# Substitutions in a minibinder against a Campylobacter CZB domain

The target is a CZB domain-containing protein from Campylobacter.

Target sequence: MAFKVNGYNRVFARTGEALVDHTSCRMGKWYASKGKEIFGKLPEFATLEAPHKTVHDKINYAISMAKKCDDLECQNNKPQIIESLAAAEAASLQLFDIFKELSCNAKRNLETLLEKEDQSN

Starting binder sequence: SKELEESIATFFQVLKNFANFMSPEMVKRFEGSYKELYKEYKREGFTERVYKAALEFLSNIKEYAKRVGDEDIVKLSEILISDLNQLWEMARQ

Modelled complex:
């Protein structure tokens, strides 16, 4: 969330620099460390990578197009900016849904493990 | 939650900077509404009332943009409404 909103602000302000790539942001660091430790065995965890990268790539493209934009050139770049922001928004909704699924499946796996332990004893 | 508060504050800067993509006429039409919305946000934070006021602000921009045929502003308004709704969903948690 924070990366996306900060990126949107740089697009609309027209003066922003590119943001870090998806591996260097807070979520990317979490994905490689604590996230992998907690959720790494769930198949949905790997599906975070593509939409996360898309959010970063599409926002940075939109920042670049908006930054190059004086008033005349901005009219020419508007469709590309809007398309990239729409793609970033859609990818962020996918991330939100994947996080919900991860939470749900982590809870289910814990419940299954507890049931197996009870049956074995 | 500090990260969420910072994201919300940044989102209200996005709403201010949305004017950079508007015609001068549209800026003049909506600048007063933005100023009132921002005043309410600063006074009480991101409450349900402020969320609904921000949603109404963006919806009014979208509706006006439809009437004058500014499809770019319609699409940008829809993107920002989606972002606002995500922020509210997170704030409710």
């Amino acid at each position: 969330m924070a990366f996306k909103v900060n990126g949107y602000n740089r697009v609309f302000a027209r003066t922003g620099e590119a943001l870090v790539d998806h591996t260097s942001c807070r979520m990317g660091k979490w994905y490689a460390s604590k996230g992998k430790e907690i959720f790494g065995k769930l198949p949905e965890f790997a599906t975070l990578e593509a939409p996360h990268k898309t959010v970063h790539d599409k926002i940075n493209y939109a920042i670049s197009m908006a930054k190059k934009c004086d008033d005349l050139e901005c009219q020419n770049n508007k469709p590309q900016i809007i398309e990239s922001l729409a793609a970033a928004e859609a990818a962020s909704l996918q991330l939100f849904d994947i996080f919900k699924e991860l939470s749900c499946n982590a809870k289910r796996n814990l419940e299954t493990l507890l049931e197996k332990e009870d049956q074995s004893n | 939650s500090k990260e969420l508060e910072e994201s919300i504050a940044t989102f209200f800067q996005v709403l201010k900077n949305f004017a950079n993509f508007m015609s001068p006429e549209m800026v003049k039409r909506f600048e007063g509404s933005y100023k009132e919305l921002y005043k309410e946000y600063k006074r009480e934070g991101f409450t349900e009332r402020v969320y609904k006021a921000a949603l109404e602000f963006l919806s009014n921009i979208k509706e006006y943009a439809k009437r004058v045929g500014d499809e770019d502003i319609v699409k940008l308004s829809e993107i920002l409404i989606s972002d606002l709704n995500q922020l509210w969903e997170m704030a409710r948690q």

All structures and effects on binding described here come from a prediction model, so they are plausible estimates and not measurements.

## 1. F21V

With F21V, in the binder's first helix, predicted binding was far weaker than for the starting design. Phe21 had nestled among the target's Val11, Phe12, Lys78 and Ile81. Valine kept a backbone hydrogen bond to Lys78, but its side chain reached only Phe12. A short, branched residue probably could not fill the space that the ring had occupied. The starting design remained the best design so far.

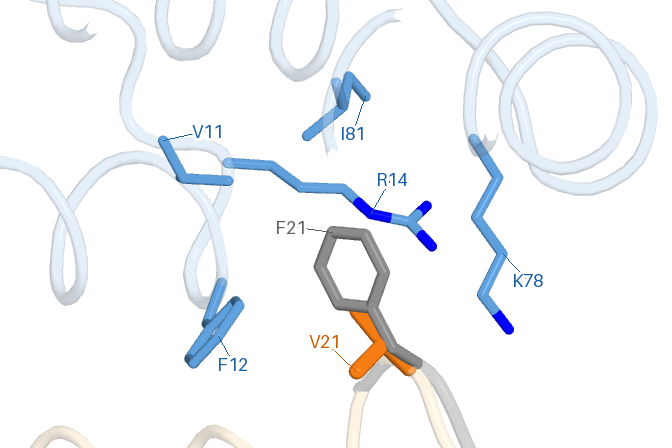
F21V near target Val11, Phe12, Lys78 and Ile81, with the old side chain in gray, the new one in orange and target residues in blue. Only one of the repeated predictions is pictured each time, with dashes for its possible hydrogen bonds; the text follows the consensus of the predictions, so the two can differ.

## 2. S7G, Q13Y and N17Q

The variant combining S7G, Q13Y and N17Q, all in helix 1, was predicted to bind far worse and was dropped. Asn17 had hydrogen-bonded to the target's Asn9 and rested against its Phe12 and Ala13, whereas the longer glutamine kept only Phe12. Tyr13 leaned on Asn9 more than Gln13 had, and Gly7, like the serine before it, hardly met the target. The lost hydrogen bond and glycine's tendency to loosen helices were both plausible causes.

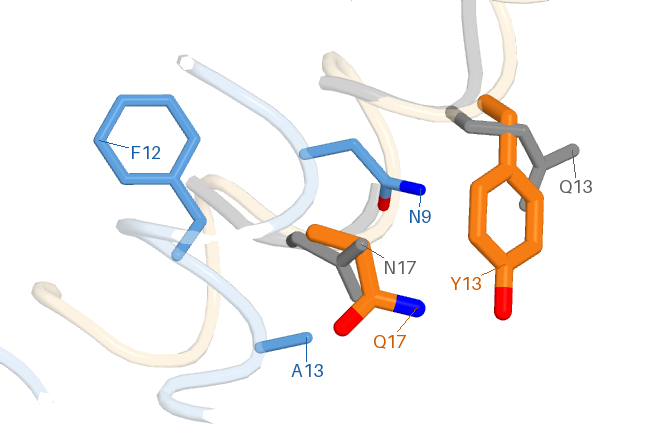
N17Q and Q13Y beside target Asn9, Phe12 and Ala13.

## 3. F18Q, F21M and L76F

F18Q and F21M in helix 1, together with L76F in helix 4, gave a poorer predicted binder. Gln18 still met the target's Phe12, but put a polar amide against that ring. Met21 kept target Val11 and Phe12 and found Cys74, while giving up packing against Lys78 and Ile81. Phe76 added target Leu85 to leucine's partners, Phe12 and Ile82. Losing the aromatic rings in helix 1 may have mattered, though no substitution could be blamed alone. None was kept.

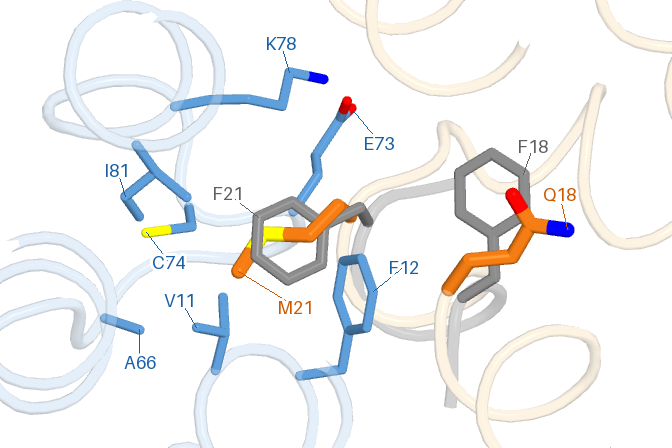
F21M and F18Q with target Val11, Phe12, Cys74, Lys78 and Ile81.

## 4. L76E

L76E, in helix 4, made predicted binding much weaker and was discarded. Glutamate lay against the same target residues as leucine, Phe12 and Ile82, so it placed a charge on a hydrophobic surface. The likely cost was stripping water from a carboxylate with no partner to compensate. Nearby contacts shifted too, and a new salt bridge from binder Asp70 to target Lys78 did not rescue the variant.

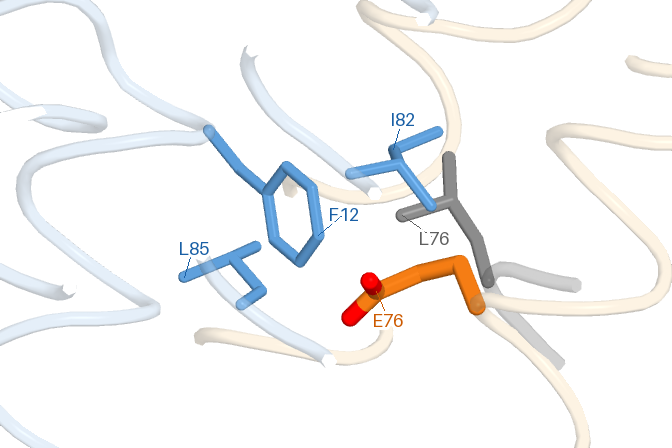
L76E facing target Phe12, Ile82 and Leu85.

## 5. D83S

The variant carrying D83S, in helix 4, was predicted to bind better. Asp83 had formed a salt bridge with the target's Lys4 and touched its Tyr8, but it also sat close to the negatively charged target Glu89. Serine hydrogen-bonded to both Lys4 and Glu89 and kept the backbone hydrogen bond to the latter. Relief from like-charge repulsion probably outweighed the lost salt bridge. Farther along the helix, the binder's own Glu89 gained a salt bridge to target Lys100. This became the best design so far.

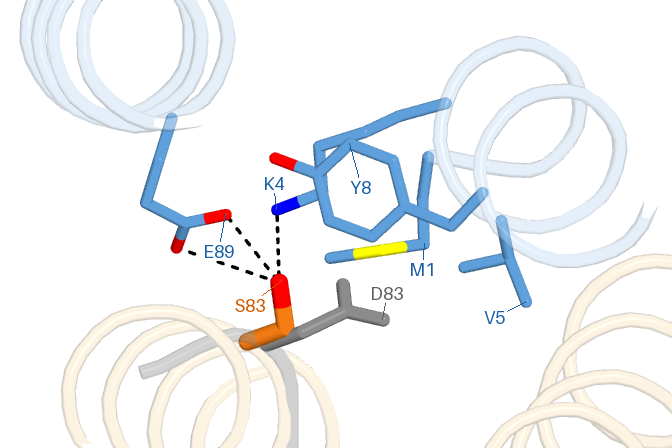
D83S among target Lys4, Tyr8 and Glu89.

## 6. E3L, T10V and Q86N

Predicted binding was about the same after E3L and T10V in helix 1 and Q86N in helix 4. Leu3 stayed against the target's Ala2 but lost glutamate's salt bridge to Arg26. Val10, similar in shape to threonine, kept target Val5, Asn6 and Asn9. The shorter Asn86 gave up hydrogen bonds to target Lys4 and Ser92, touching Met1 and Leu93. Those polar links thus appeared dispensable, unless gains and losses had cancelled. The substitutions were not adopted.

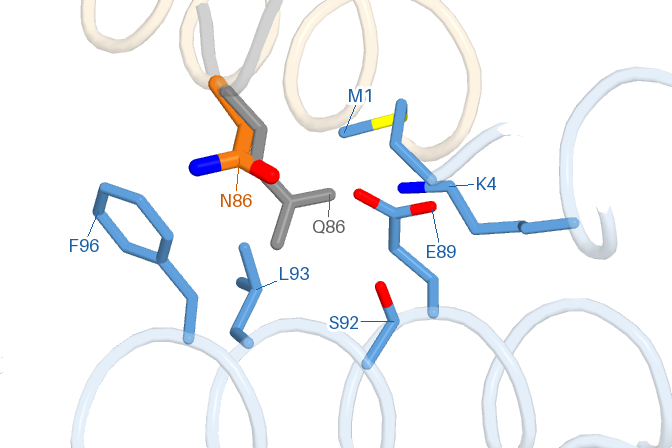
Q86N near target Met1, Lys4, Ser92 and Leu93.

## 7. L80V, Q86R and L87M

L80V, Q86R and L87M, all in helix 4, left predicted binding essentially unchanged. The smaller Val80 still reached the target's Phe12. Arg86 traded glutamine's hydrogen bonds and its contact with target Met1 for packing along Leu93 and Phe96. Met87 lost leucine's contact with Met1 and found no lasting replacement. This end of the helix seemed tolerant, and the best design so far still carried only D83S.

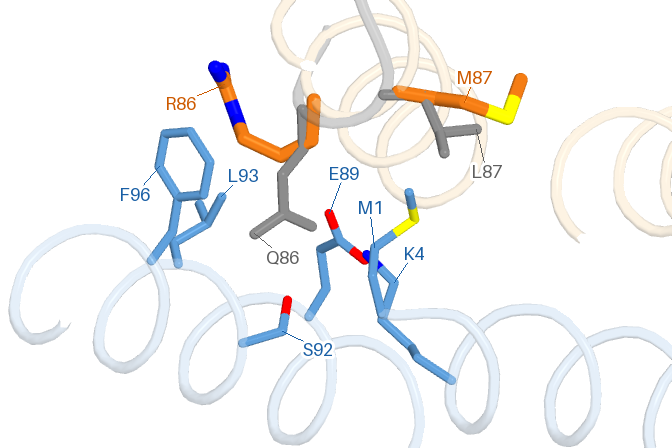
Q86R and L87M with target Met1, Lys4, Ser92, Leu93 and Phe96.

## 8. E3A, S7E and E71Q

Combining E3A and S7E in helix 1 with E71Q in helix 4 produced a better predicted binder. Ser7 had only grazed the target, but Glu7 lay across its Met1, Ala2 and Val5 and hydrogen-bonded to the backbone of Ala2. A carboxylate suits the exposed backbone amides at the start of a helix, which made S7E a plausible contributor, although it was not tested alone.

Ala3 lost glutamate's contacts with target Ala2 and Arg26, and position 71 stayed clear of the target. Binder Gln86 and Leu87 also let go of Met1, and the Ser83 side chain lost its bond to target Glu89. All three substitutions joined D83S in the best design so far.

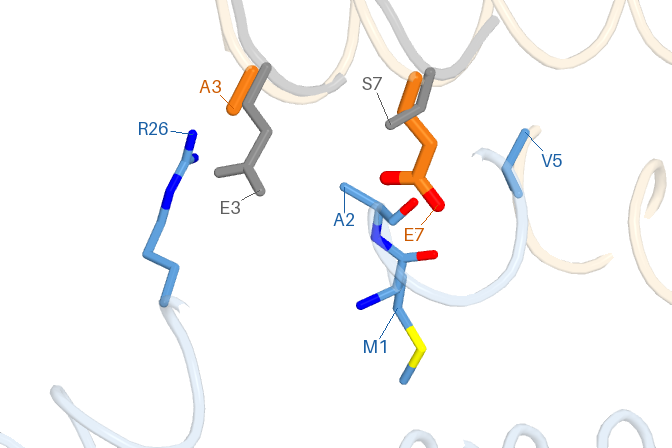
S7E and E3A beside target Met1, Ala2, Val5 and Arg26.

## 9. F12I, N60D and R67K

F12I in the binder's helix 1, with N60D and R67K in helix 3, made no real difference to predicted binding. None of these positions had a lasting contact with the target before or after, which fitted the result. Binder Gln13 settled against target Asn9 without evident benefit, and the variant was set aside.

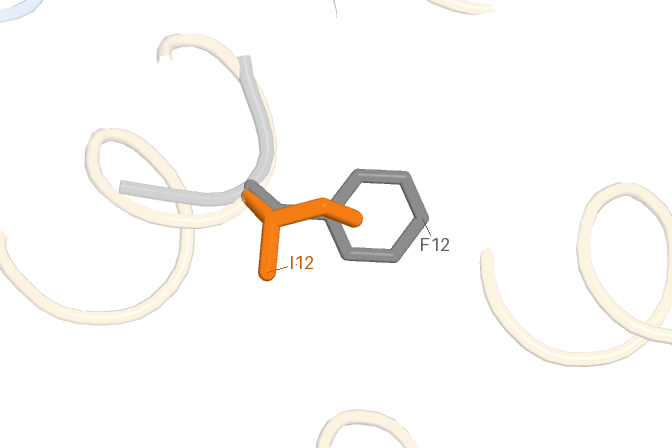
The binder's F12I substitution, with no target residue close enough to be drawn.

## 10. F11K, F18M and I79V

Predicted binding weakened with F11K and F18M in helix 1 and I79V in helix 4. Phe11 had been resting on the target's Val5 and Phe18 on its Phe12, but lysine and methionine only brushed those partners. Val79 kept isoleucine's contacts with target Tyr8, Leu85, Ala86 and Glu89, though with less bulk. Thinner hydrophobic packing was a reasonable explanation, but the share of each substitution was unknown. None was carried forward.

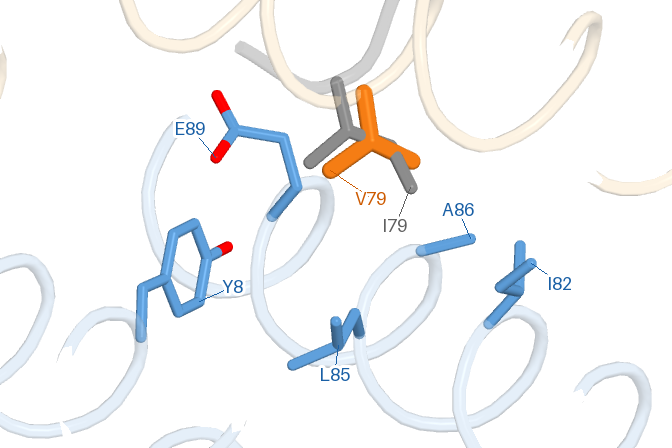
I79V against target Tyr8, Leu85, Ala86 and Glu89.

## 11. F21L

With F21L in helix 1, the design was predicted to bind worse. In the best design so far, Phe21 touched the target's Val11, Phe12, Arg14, Lys78 and Ile81. Leucine packed only against Phe12, with a backbone hydrogen bond to Lys78. Taken with the valine and methionine variants, this suggested that hydrophobicity was not enough and that the site needed the breadth of a ring. Phe21 stayed.

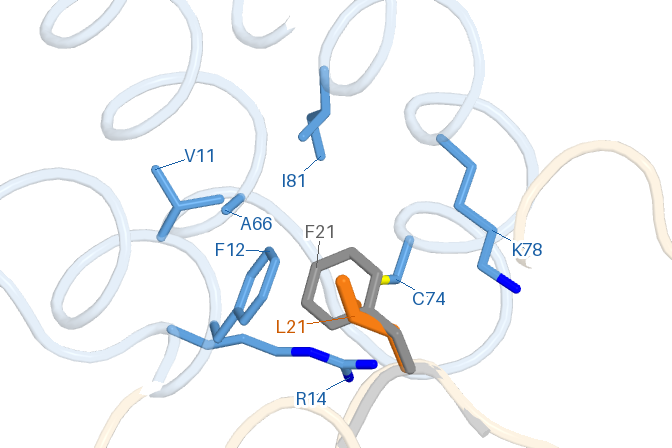
F21L among target Val11, Phe12, Arg14, Lys78 and Ile81.

## 12. E78K

E78K, a charge reversal in helix 4, left predicted binding about where it had been. Neither glutamate nor lysine engaged the target, so the charge here probably mattered little. Binder Phe21 slipped away from target Arg14 at no apparent cost. The best design so far was unchanged.

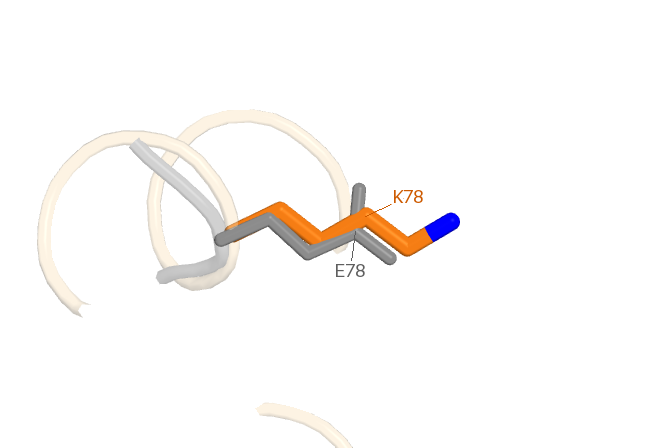
E78K, with no target residue near enough to be shown.

## 13. E7F

E7F, in helix 1, yielded a poorer predicted binder. Phenylalanine still covered the target's Met1 and Ala2, but lost Val5 and could not make glutamate's hydrogen bond to the Ala2 backbone. Binder Gln86 and Leu87 regained Met1, and Ser83 regained its side-chain bond to target Glu89, yet these did not make up the difference. Position 7 apparently benefited from a hydrogen-bond acceptor with enough reach, more than from bulk. Glu7 was retained.

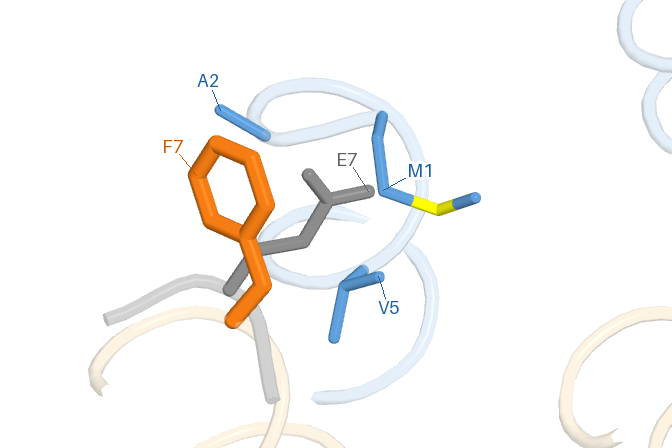
E7F next to target Met1, Ala2 and Val5.

## 14. R67K, E78K and L87T

Predicted binding was stronger with R67K in helix 3 and E78K and L87T in helix 4. None of these positions held a lasting contact with the target before or after, so the contacts did not explain the gain. E78K alone had been neutral, as had an earlier variant containing R67K. That hinted at L87T or at the combination, without settling the matter. All three entered the best design so far.

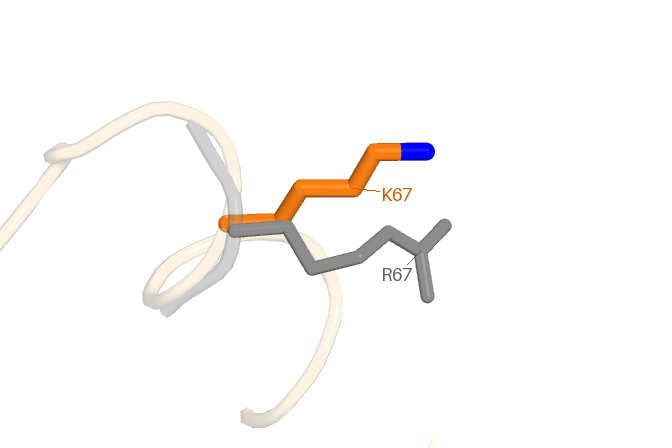
R67K, with no target residue within drawing range.

## 15. F11W

The F11W variant, changed in helix 1, was predicted to bind about equally well. Tryptophan sat against the target's Val5 just as phenylalanine had, and the larger ring found no further partner. Binder Ser83 lost its hydrogen bond to target Lys4 without a clear penalty. Either aromatic residue seemed adequate here, and Phe11 was kept.

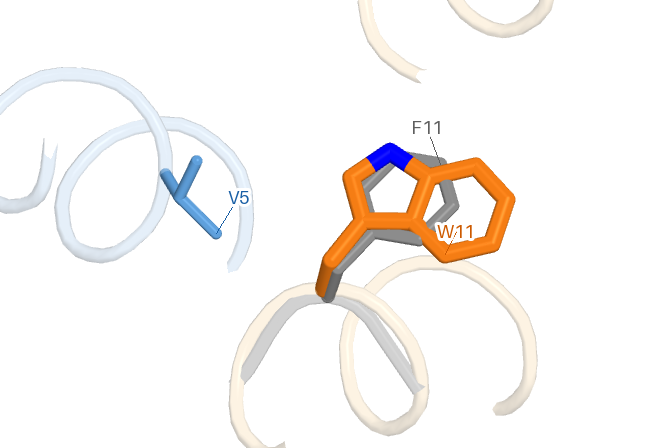
F11W beside target Val5.

## 16. L80H

L80H, in helix 4, had little effect on predicted binding. Histidine took over leucine's contact with the target's Phe12. Elsewhere, binder Phe21 exchanged target Val11 for Lys78, and binder Phe11 drifted from Val5. Since valine had also been accepted in an earlier combination, position 80 seemed undemanding about size and polarity. Leu80 remained.

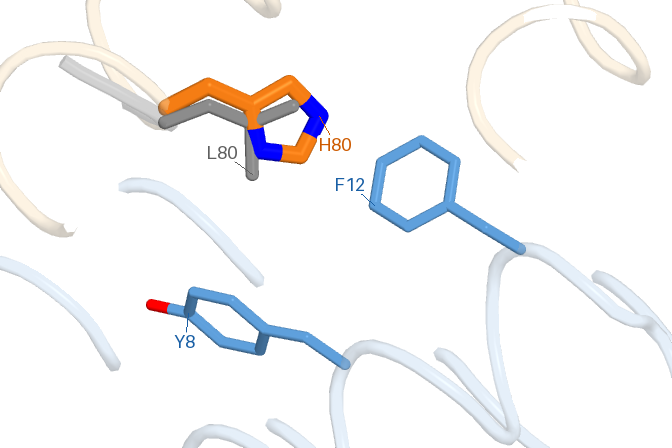
L80H near target Tyr8 and Phe12.

## 17. F11M, L76Y and S82R

The variant with F11M in helix 1 and L76Y and S82R in helix 4 was predicted to bind worse and was not kept. Met11 largely lost phenylalanine's contact with the target's Val5. Tyr76 added target Ile81 and Leu85 to Phe12 and Ile82, but brought bulk and a hydroxyl to a hydrophobic patch. Arg82 touched target Glu89 without keeping serine's hydrogen bond or forming a salt bridge. Any of these could have contributed.

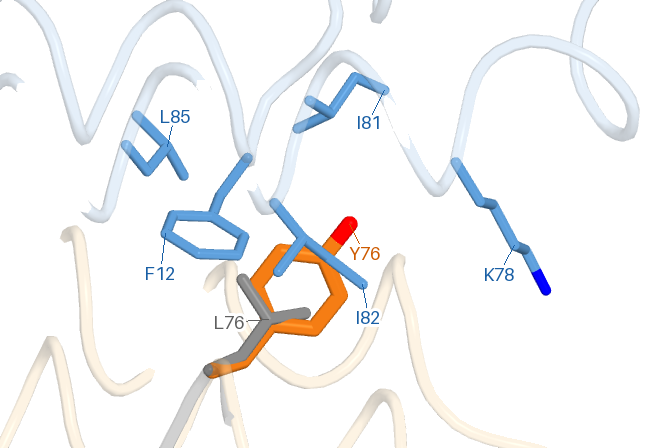
L76Y among target Phe12, Ile81, Ile82 and Leu85.

## The final design and what the target wants

The best design overall was variant 14, carrying E3A, S7E, R67K, E71Q, E78K, D83S and L87T. It was a far better predicted binder than the starting design, and its interface was modelled with confidence.

Final binder sequence: SKALEEEIATFFQVLKNFANFMSPEMVKRFEGSYKELYKEYKREGFTERVYKAALEFLSNIKEYAKKVGDQDIVKLSKILISSLNQTWEMARQ

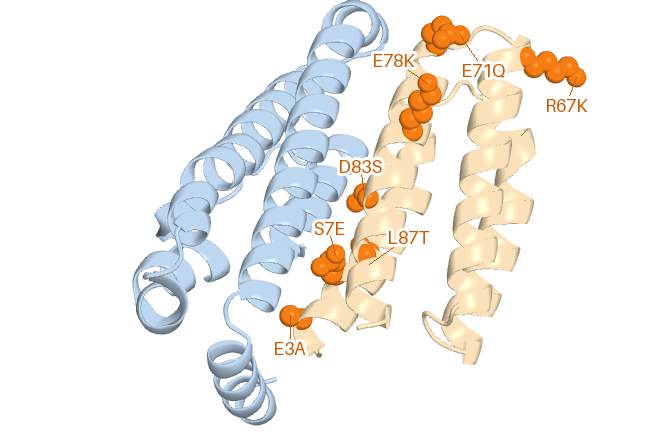
The final complex, with the target in pale blue, the binder in pale orange and side chains that differ from the start as orange spheres.

The predictions favored a hydrophobic core formed by binder helices 1 and 4 around the target's Phe12. Position 21 had the clearest requirement, with phenylalanine preferred over smaller aliphatic residues. Leucine suited position 76, where glutamate was very costly and aromatic replacements appeared only in poorer predicted binders. Binder Val14 and Ile79 covered target Tyr8 and its neighbors. Rings at binder positions 11 and 18 also looked worth keeping, though the evidence came from combined substitutions.

Around that core, the predictions favored well-placed polar groups: Glu7 reaching the backbone at the target's N terminus, and a small, neutral Ser83 between target Lys4 and Glu89. Less directly, they supported keeping binder Asn17 and Ser82, which hydrogen-bonded to target Asn9 and Glu89, respectively. Binder positions 3, 78, 80 and 86 appeared more forgiving.

The changes the predictions disfavored were shrinking binder Phe21, placing a negative charge against the hydrophobic patch or beside target Glu89, and trading the hydrogen bond of binder Glu7 for hydrophobic bulk.